# Mutational analysis of an antibody Fv against the FlgD/Vpr Ig-like domain-containing protein

The target was the FlgD/Vpr Ig-like domain-containing protein, a bacterial protein of which the sequence shown may be a single domain.

Target sequence: MEYDLSRSDVVSLTVVDLLGRQVRTLVFATQEPGRYMMVWDARDDAGQNLPSGMYLYRLRTGSSVLIKKMTLLK

Starting Fv, VH and VL: VH: EVKLLESGPGLVQPSQTLSLTCTVSGFSGTFHIDSWVRQPPGKGLEWIAAIVEEVTFGYNSALKSRLSINRDTSKSQVFLKMNSLQTEDTAIYFCTRVDIYSIREYWGPGTMVTVSS VL: DIQMTQSPPSLSASLGDKVTITCQASQDVSIFLAWYQQKPGKAPRQLIRYTSTLALGTPSRFSGSGSGRDFSFSISNVASEDIASYYCLQLSGNGTFGAGTKLEIK

Predicted structure:
Amino acid sequence: MEYDLSRSDVVSLTVVDLLGRQVRTLVFATQEPGRYMMVWDARDDAGQNLPSGMYLYRLRTGSSVLIKKMTLLK
Amino acid sequence: EVKLLESGPGLVQPSQTLSLTCTVSGFSGTFHIDSWVRQPPGKGLEWIAAIVEEVTFGYNSALKSRLSINRDTSKSQVFLKMNSLQTEDTAIYFCTRVDIYSIREYWGPGTMVTVSS
Amino acid sequence: DIQMTQSPPSLSASLGDKVTITCQASQDVSIFLAWYQQKPGKAPRQLIRYTSTLALGTPSRFSGSGSGRDFSFSISNVASEDIASYYCLQLSGNGTFGAGTKLEIK
């Protein structure tokens, strides 16, 4: 997941499965302006590997929200 | 108390377009998945479509060319549009919502749509 | 889309029996399988998610197992309140329900 910040913002980047469980928080922090790249290691918040399937990235910056679908293949 | 309520035309003619609305009240969550599911009389459940935020998650492949799912900016209403109705589209239509943070699933009572000449 | 083959289409059981329903997916759906109960005239209710995890409020006499393509759902100690239709749903991609199983008490 790649994103740009034009100003300082509180950024929340999470991964959700299709049954509606939030499985990972990748970012929850105030970030300075810049370009960011986040790579999900296919692990949940407990460090356990997640199964193959479809997942959603949810990026929240200020009042903006971006959703991106991804398929995890193993 | 979270409530979902489907509303629609009841009776429509073949070749017309179906417009359904799911109205959600009492929901305080900020992250949720909304879906539509239908059930022809005396038959099983059929998944139709789902939406997350303003992004369509997916459509049932057999129906995809005729479907559109949207929701309003307040996220209190979810819409389903289905073009080119046929008698086979006669069913009870349900909306559902999954709250990501509480992992609770809510269903409406369903609304009957009859496609007949 | 992934097809779900659910068996049997109907069951008749006595109170206290154990019953088992199966679903087979046309391709690997990993653990992304849920089980739903629908009583006559009502909306469906999720009983089990992630193959074997009980949803909130699901009695412990309900259970699920399996993985990949082959899944089972069981009710131990069947009660009169279990008269319903039961459906599997896969959500590893676009959703697919099984055809359902109608449970009756004899």

All structures and outcomes below are computed, not measured: they come from a model's own estimate of the interface. Residues are numbered sequentially along each chain shown.

## 1. Mutations at VH 99, 101 and 103

The first variant carried three mutations in CDR-H3: isoleucine in place of Asp99, lysine in place of Tyr101 and arginine in place of Ile103. In the starting sequence, VH Asp99 made only marginal contact with target Gly20, VH Tyr101 hydrogen-bonded to target Arg58, and VH Ile103 lay against target Arg21.

Together the mutations were predicted to be beneficial, and all three were carried into the parent sequence. VH Ile99 still made only slight contact with Gly20. VH Lys101 gave up the bond to Arg58 but formed a backbone-to-backbone hydrogen bond with Gly20, and VH Arg103 contacted both Gly20 and Arg21. Elsewhere, VH Ile33 gained contact with target Leu18, while the backbone of VH Thr30 lost its hydrogen bond to Arg58. The closer engagement of Gly20 may have helped, but the three mutations were not separated.

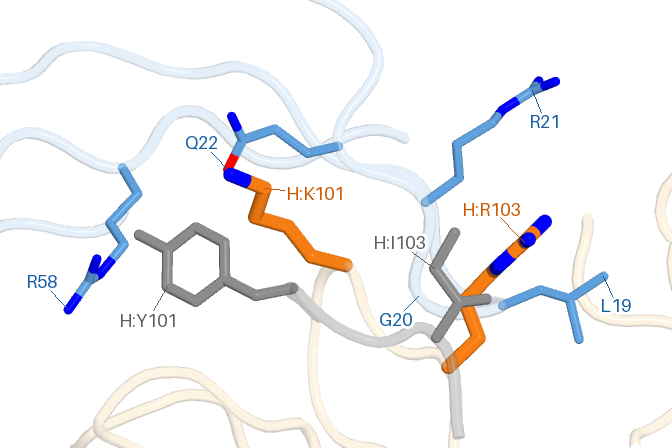
Figure 1. Close-up of arginine in place of VH Ile103 and lysine in place of VH Tyr101, with target Leu19, Gly20, Arg21, Gln22 and Arg58; the old side chains are gray, the new ones orange and the target's residues blue. In every panel, a dashed line is a polar contact in that particular model; only those that persist from model to model count as bonds in the text.

## 2. Mutations at VH 57, VH 99 and VL 32

This variant combined aspartate in place of VH Phe57 (CDR-H2), tyrosine in place of VH Ile99 (CDR-H3) and tyrosine in place of VL Phe32 (CDR-L1). VH Phe57 contacted target Leu18, Met54 and Lys69, and its backbone hydrogen-bonded to Lys69. VH Ile99 grazed Gly20. VL Phe32 sat against target Asp17, Pro51 and Tyr55.

The combination was predicted to be strongly deleterious, and the parent sequence was retained. The model gave no reliable placement for the variant, so its new contacts could not be read. Putting a charged aspartate where phenylalanine had met Leu18 and Met54 is a plausible cause, although the other two mutations may have contributed.

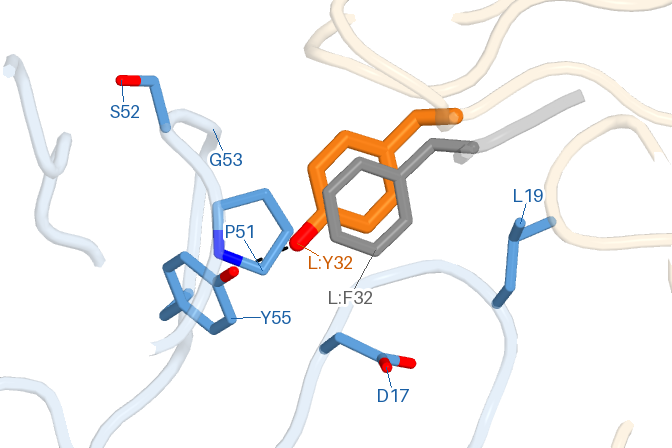
Figure 2. Close-up of tyrosine in place of VL Phe32, with target Asp17, Leu19, Pro51, Ser52, Gly53 and Tyr55.

## 3. Mutations at VL 30 and VL 93

Here arginine in place of Ser30 (CDR-L1) was paired with alanine in place of Gly93 (CDR-L3). VL Ser30 rested against target Pro51, and VL Gly93 lay at the edge of target Leu18 and Met54.

The parent sequence was kept, as the pair was predicted to be deleterious. This happened despite added contacts: VL Arg30 touched Pro51 and Ser52 and hydrogen-bonded to Ser52, VL Ala93 met Met54 more fully, VH Phe57 reached target Leu56, and VL Leu91 reached Leu18. The listed contacts therefore do not explain the loss.

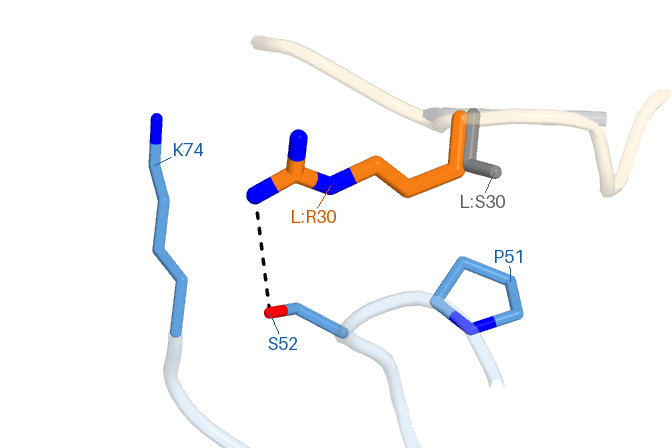
Figure 3. Close-up of arginine in place of VL Ser30, with target Pro51, Ser52 and Lys74.

## 4. Mutations at VH 98 and VL 30

The next variant had asparagine in place of VH Val98 (CDR-H3) and isoleucine in place of VL Ser30 (CDR-L1). VH Val98 had only light contact with target Leu19 and Gly20; VL Ser30 again lay against Pro51.

Both mutations were set aside, the pair being predicted to be strongly deleterious. With no dependable model of the bound variant, neither the responsible mutation nor a contact-based reason could be identified.

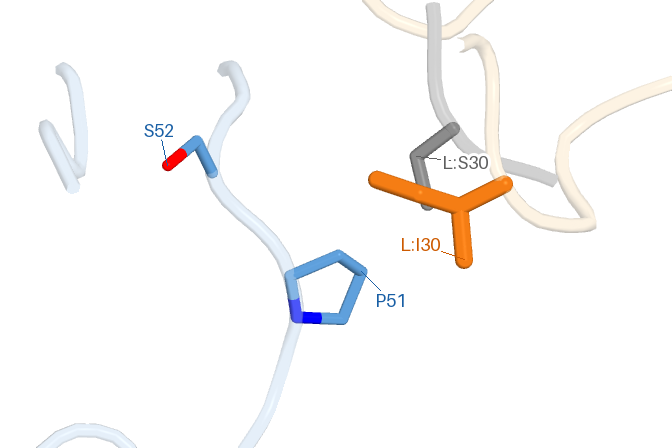
Figure 4. Close-up of isoleucine in place of VL Ser30, with target Pro51 and Ser52.

## 5. Mutations at VH 101 and VL 92

Tyrosine in place of VH Lys101 restored the starting residue in CDR-H3, and valine in place of VL Ser92 altered CDR-L3. VH Lys101 held the backbone-to-backbone hydrogen bond with Gly20, and VL Ser92 made a bond of the same kind with Met54.

This variant was predicted to be deleterious, leaving the parent sequence unchanged. VL Val92 kept its backbone bond, but VH Tyr101 lost the one to Gly20 and only brushed Arg58. Three CDR-H2 contacts also disappeared: VH Val52 with Ile67, VH Glu53 with Val65 and VH Phe57 with Lys69. VL Leu91 gained contact with Leu18. The weaker hold of the heavy chain probably mattered, though the pair leaves each mutation's share unknown.

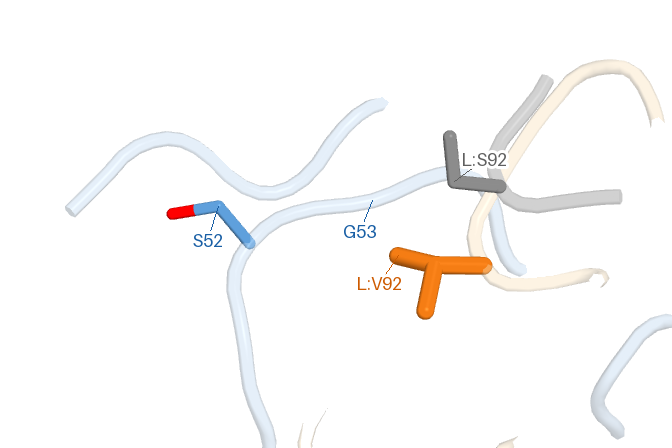
Figure 5. Close-up of valine in place of VL Ser92, with target Ser52 and Gly53.

## 6. Mutation at VH 100

A single mutation placed threonine in place of Ile100 in CDR-H3. VH Ile100 had contacted target Val16 and Gly20.

The change was predicted to be deleterious and was not adopted. VH Thr100 kept Gly20 but lost Val16. Also gone were the contact of VH Glu53 with Val65, the backbone bond of VH Lys101 to Gly20 and the contact of VH Arg103 with Gly20. Threonine is smaller and more polar than isoleucine, which likely suits the neighborhood of Val16 less well.

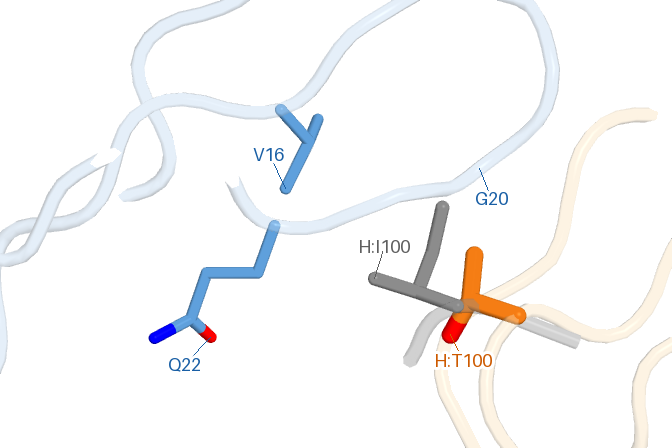
Figure 6. Close-up of threonine in place of VH Ile100, with target Val16, Gly20 and Gln22.

## 7. Mutations at VH 53 and VL 50

Serine in place of VH Glu53 (CDR-H2) was combined with glycine in place of VL Tyr50 (CDR-L2). VH Glu53 formed a salt bridge with Arg58 and contacted Val65 and Ile67. VL Tyr50 hydrogen-bonded to Asp17 and to the backbone of Arg21, and also lay against Asp17, Leu19 and Arg21.

The variant was predicted to be strongly deleterious, so the parent sequence stood. Its pose was too uncertain to interpret. Serine cannot supply the charge for a salt bridge, and glycine has no side chain to replace tyrosine; either loss could be responsible.

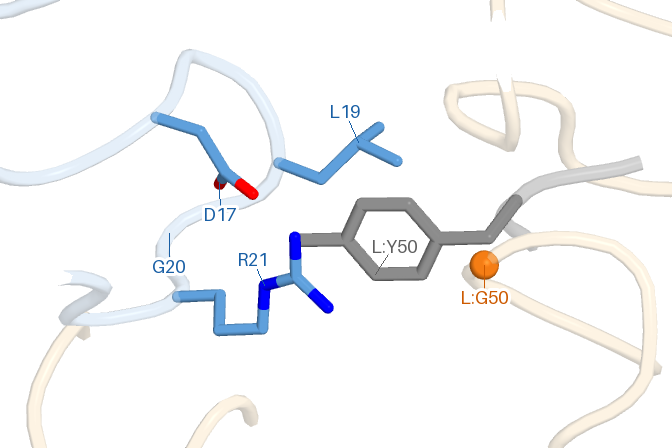
Figure 7. Close-up of glycine in place of VL Tyr50, with target Asp17, Leu19, Gly20 and Arg21.

## 8. Mutations at VH 53 and VL 30

In this variant, tryptophan in place of VH Glu53 accompanied lysine in place of VL Ser30. The glutamate still bridged to Arg58 and touched Val65 and Ile67, while the serine lay against Pro51.

A strongly deleterious effect was predicted, and neither mutation was kept. No new contacts could be assigned with confidence. Tryptophan is large enough to cover Val65 and Ile67 but lacks the negative charge that paired with Arg58, a likely though unisolated part of the loss.

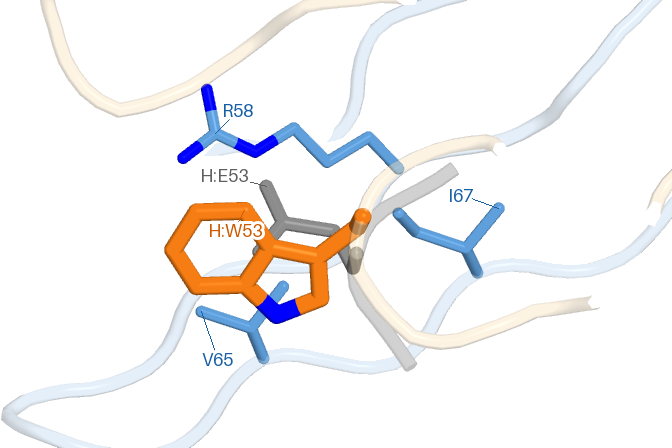
Figure 8. Close-up of tryptophan in place of VH Glu53, with target Arg58, Val65 and Ile67.

## 9. Mutation at VL 31

Asparagine in place of Ile31 was the only mutation, in CDR-L1. The isoleucine had made no more than marginal contact with target Arg21.

It was predicted to be beneficial and became part of the parent sequence. VL Asn31 itself made only slight contact, now with Pro51. Around it, the side chain of VL Ser30 gained a hydrogen bond to the backbone of Ser52, and VL Phe32 added contact with Gly53. A polar residue may simply suit this sparsely contacted position better than a hydrophobic one.

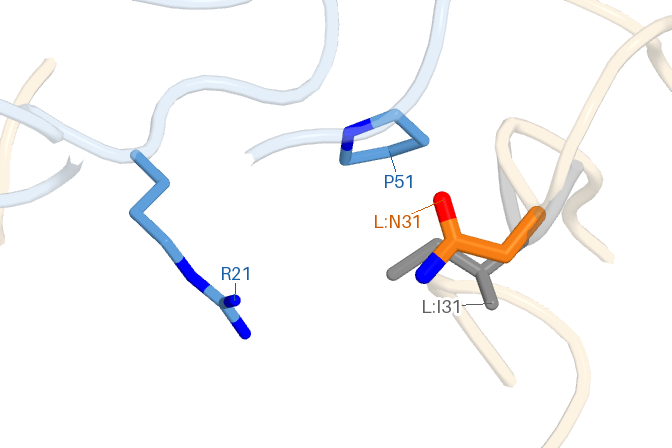
Figure 9. Close-up of asparagine in place of VL Ile31, with target Arg21 and Pro51.

## 10. Mutation at VL 32

Isoleucine in place of Phe32 was tested alone in CDR-L1. The phenylalanine contacted Asp17, Pro51, Gly53 and Tyr55.

The prediction was strongly deleterious, and Phe32 stayed in the parent sequence. VL Ile32 met Leu19 but lost all four earlier partners, and VL Ser30 lost its bond to the backbone of Ser52. VL Leu91 gained contact with Leu18, evidently too little to compensate. The smaller, non-aromatic side chain probably could not cover the same surface.

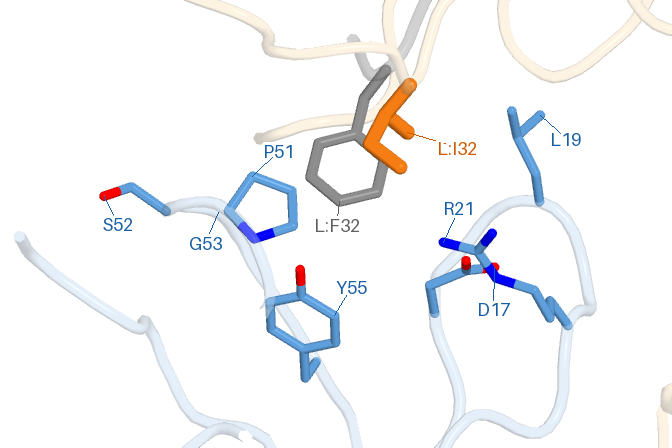
Figure 10. Close-up of isoleucine in place of VL Phe32, with target Asp17, Leu19, Arg21, Pro51, Ser52, Gly53 and Tyr55.

## 11. Mutations at VH 53, VH 100 and VL 50

Three mutations were combined: phenylalanine in place of VH Glu53, tyrosine in place of VH Ile100 and methionine in place of VL Tyr50. The first residue bridged to Arg58 and touched Val65 and Ile67; the second contacted Val16 and Gly20; the third hydrogen-bonded to Asp17 and the backbone of Arg21, with further contacts to Asp17, Leu19 and Arg21.

The parent sequence was retained after a strongly deleterious prediction. The model could not settle on a credible pose. Loss of the charge at VH 53 and of the tyrosine hydroxyl at VL 50 are both plausible contributors, but the variant does not separate them.

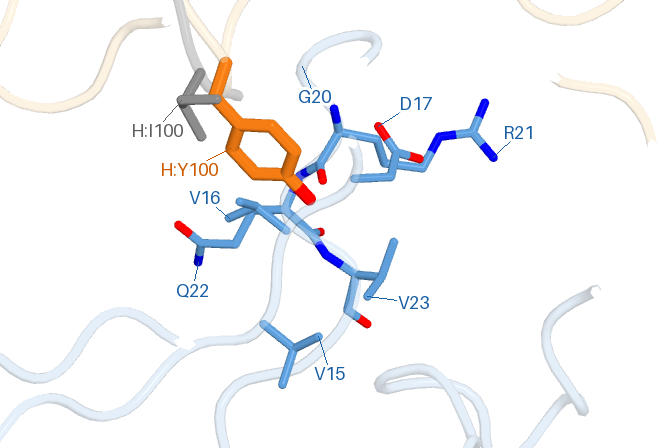
Figure 11. Close-up of tyrosine in place of VH Ile100, with the variant laid onto the earlier design's pose, showing target Val15, Val16, Asp17, Gly20, Arg21, Gln22 and Val23.

## 12. Mutations at VH 52 and VH 54

This CDR-H2 variant had threonine in place of Val52 and glycine in place of Glu54. VH Val52 contacted Leu56 and Ile67, whereas VH Glu54 had no steady contact with the target.

The pair was predicted to be beneficial, and both mutations entered the parent sequence. VH Thr52 retained Ile67 but not Leu56, and VH Gly54 remained without steady contact. VH Ile100 and VH Lys101 each gained contact with target Gln22, while VH Phe57 lost Met54. These mixed changes do not clearly account for the gain, nor show which mutation produced it.

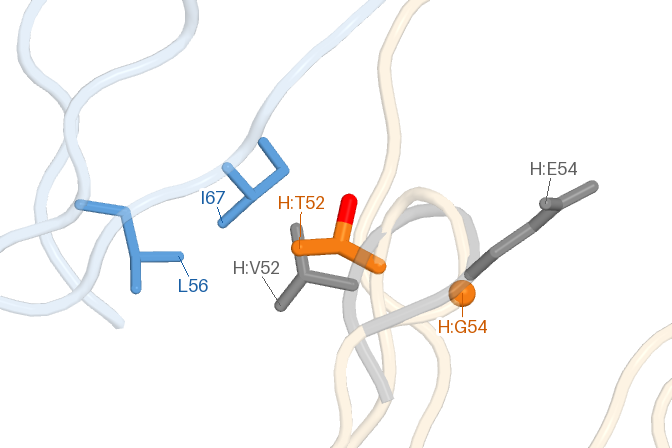
Figure 12. Close-up of threonine in place of VH Val52 and glycine in place of VH Glu54, with target Leu56 and Ile67.

## 13. Mutation at VL 30

Glycine in place of Ser30 examined this CDR-L1 position by itself. The serine lay against Pro51, and its side chain hydrogen-bonded to the backbone of Ser52.

The mutation was predicted to be essentially neutral, and serine was kept. VL Gly30 had only faint contact with Pro51 and lost the hydrogen bond. VH Phe57 regained Met54 and VL Phe32 added Leu19, while VH Ile100 lost Gln22 and VL Phe32 lost Gly53. The serine's bond therefore seems to contribute little on balance.

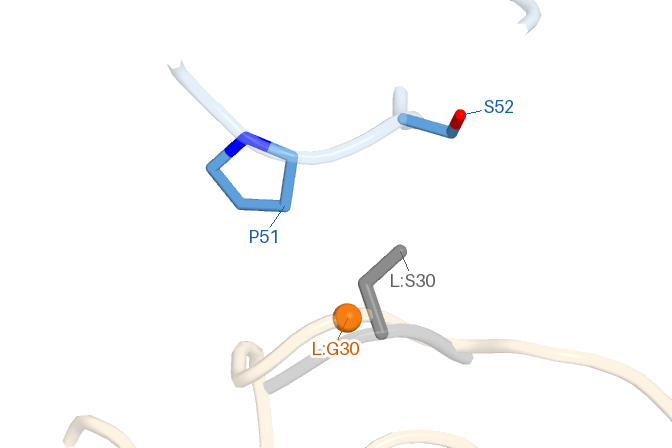
Figure 13. Close-up of glycine in place of VL Ser30, with target Pro51 and Ser52.

## 14. Mutation at VH 55

Proline in place of Val55 changed another CDR-H2 position. The valine had rested against Ile67.

This was predicted to be deleterious, and the valine remained. VH Pro55 kept only a trace of the Ile67 contact, and VH Glu53 lost its own contact with that residue, although VH Phe57 gained Met54. Proline's rigid ring may have disturbed the local fit.

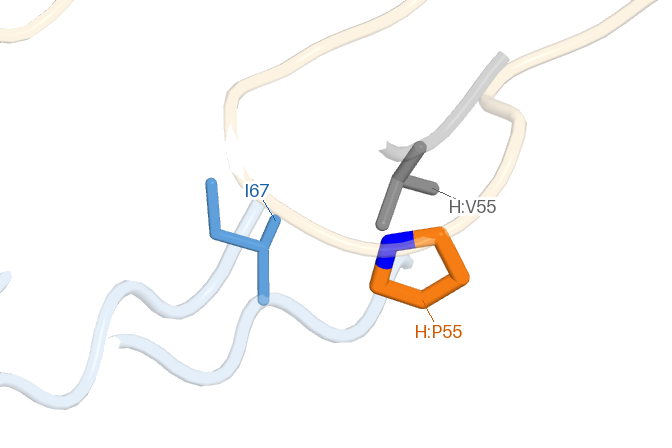
Figure 14. Close-up of proline in place of VH Val55, with target Ile67.

## 15. Mutation at VH 31

Tryptophan in place of Phe31 enlarged an aromatic residue in CDR-H1. The phenylalanine contacted Val16, Arg58 and Ile67.

The mutation was predicted to be beneficial and was carried forward. VH Trp31 kept all three contacts and added target Thr14, and VH Glu53 now lay against Arg58 as well as bridging to it. VH Ile100 and VH Lys101 lost Gln22. The larger aromatic surface probably accounts for the wider coverage.

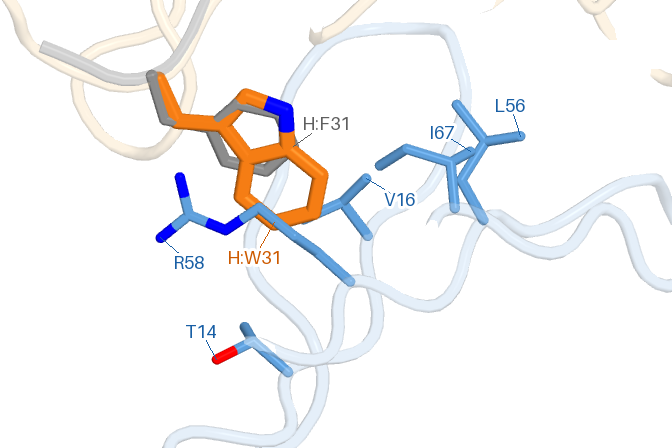
Figure 15. Close-up of tryptophan in place of VH Phe31, with target Thr14, Val16, Leu56, Arg58 and Ile67.

## 16. Mutation at VH 53

Glycine in place of Glu53 tested this CDR-H2 position alone. The glutamate formed its salt bridge with Arg58 and contacted Arg58, Val65 and Ile67.

A deleterious effect was predicted, and the glutamate was retained. VH Gly53 just reached Ile67. VH Ile33 and VH Thr52 gained Leu56 and VH Phe57 gained Met54, but VL Leu91 lost Leu18. Loss of the charged side chain, and with it the salt bridge, is the likeliest reason.

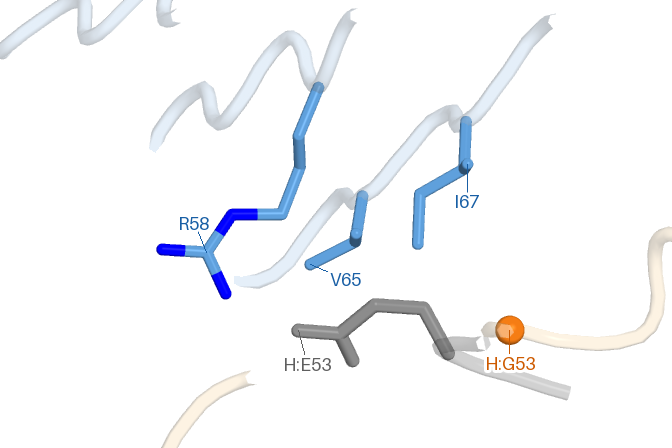
Figure 16. Close-up of glycine in place of VH Glu53, with target Arg58, Val65 and Ile67.

## 17. Mutation at VL 50

Lysine in place of Tyr50 was tested alone in CDR-L2. The tyrosine hydrogen-bonded to Asp17 and the backbone of Arg21, and contacted Asp17 and Leu19.

The variant was predicted to be strongly deleterious, and the tyrosine was kept. No trustworthy pose emerged. Lysine's positive charge might have been expected to suit Asp17, but it lacks the aromatic ring and hydroxyl of tyrosine, which probably matter more here.

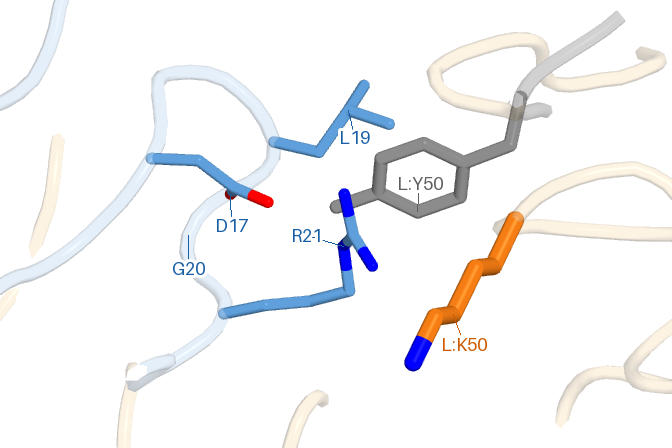
Figure 17. Close-up of lysine in place of VL Tyr50, with target Asp17, Leu19, Gly20 and Arg21.

## Final design

The best design was the parent sequence after the VH Phe31 mutation. It carried Trp31, Thr52, Gly54, Ile99, Lys101 and Arg103 in VH and Asn31 in VL, and was predicted to be far better than the starting sequence, with a confidently modelled interface.

Final Fv, VH and VL: VH: EVKLLESGPGLVQPSQTLSLTCTVSGFSGTWHIDSWVRQPPGKGLEWIAAITEGVTFGYNSALKSRLSINRDTSKSQVFLKMNSLQTEDTAIYFCTRVIIKSRREYWGPGTMVTVSS VL: DIQMTQSPPSLSASLGDKVTITCQASQDVSNFLAWYQQKPGKAPRQLIRYTSTLALGTPSRFSGSGSGRDFSFSISNVASEDIASYYCLQLSGNGTFGAGTKLEIK

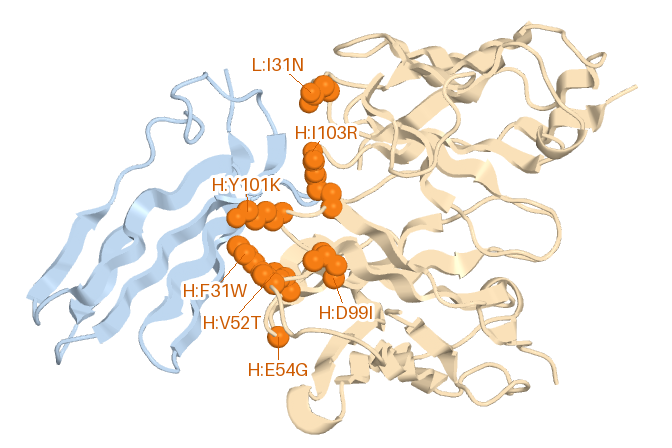
Figure 18. The whole final complex, with the target pale blue, the binder pale orange and the side chains that differ from the start shown as orange spheres.

## What this target wants from a binder

The predictions favor a broad aromatic residue at VH 31, where tryptophan spanned Thr14, Val16, Arg58 and Ile67, beside an acidic residue at VH 53 to pair with Arg58. Glycine alone at VH 53 was deleterious, and serine, tryptophan and phenylalanine appeared only in strongly deleterious combinations. Near Ile67, valine was favored over proline at VH 55. At VH 100, isoleucine was favored over the smaller, more polar threonine against Val16 and Gly20.

On the light chain, the predictions favor keeping tyrosine at VL 50, which met Asp17, Leu19 and the backbone of Arg21. Lysine alone was strongly deleterious; glycine and methionine fared as badly, but in combinations. Phenylalanine at VL 32 should also stay: isoleucine alone was strongly deleterious, while tyrosine was never tested alone. At the lightly contacted VL 31, asparagine was favored over isoleucine. VL 30 accepted serine or glycine about equally; arginine, isoleucine and lysine appeared only in losing pairs, so their own effects remain open.

Other lessons are less certain. Threonine at VH 52 with glycine at VH 54 was favored as a pair, and isoleucine, lysine and arginine at VH 99, 101 and 103 as a set. Phenylalanine at VH 57 is worth keeping for its contacts with Leu18 and Leu56, although aspartate there was tested only alongside other mutations. Overall, the predictions advise against giving up the charge facing Arg58 or the aromatic side chains at VL 32 and VL 50, and against assuming that an added contact will improve binding.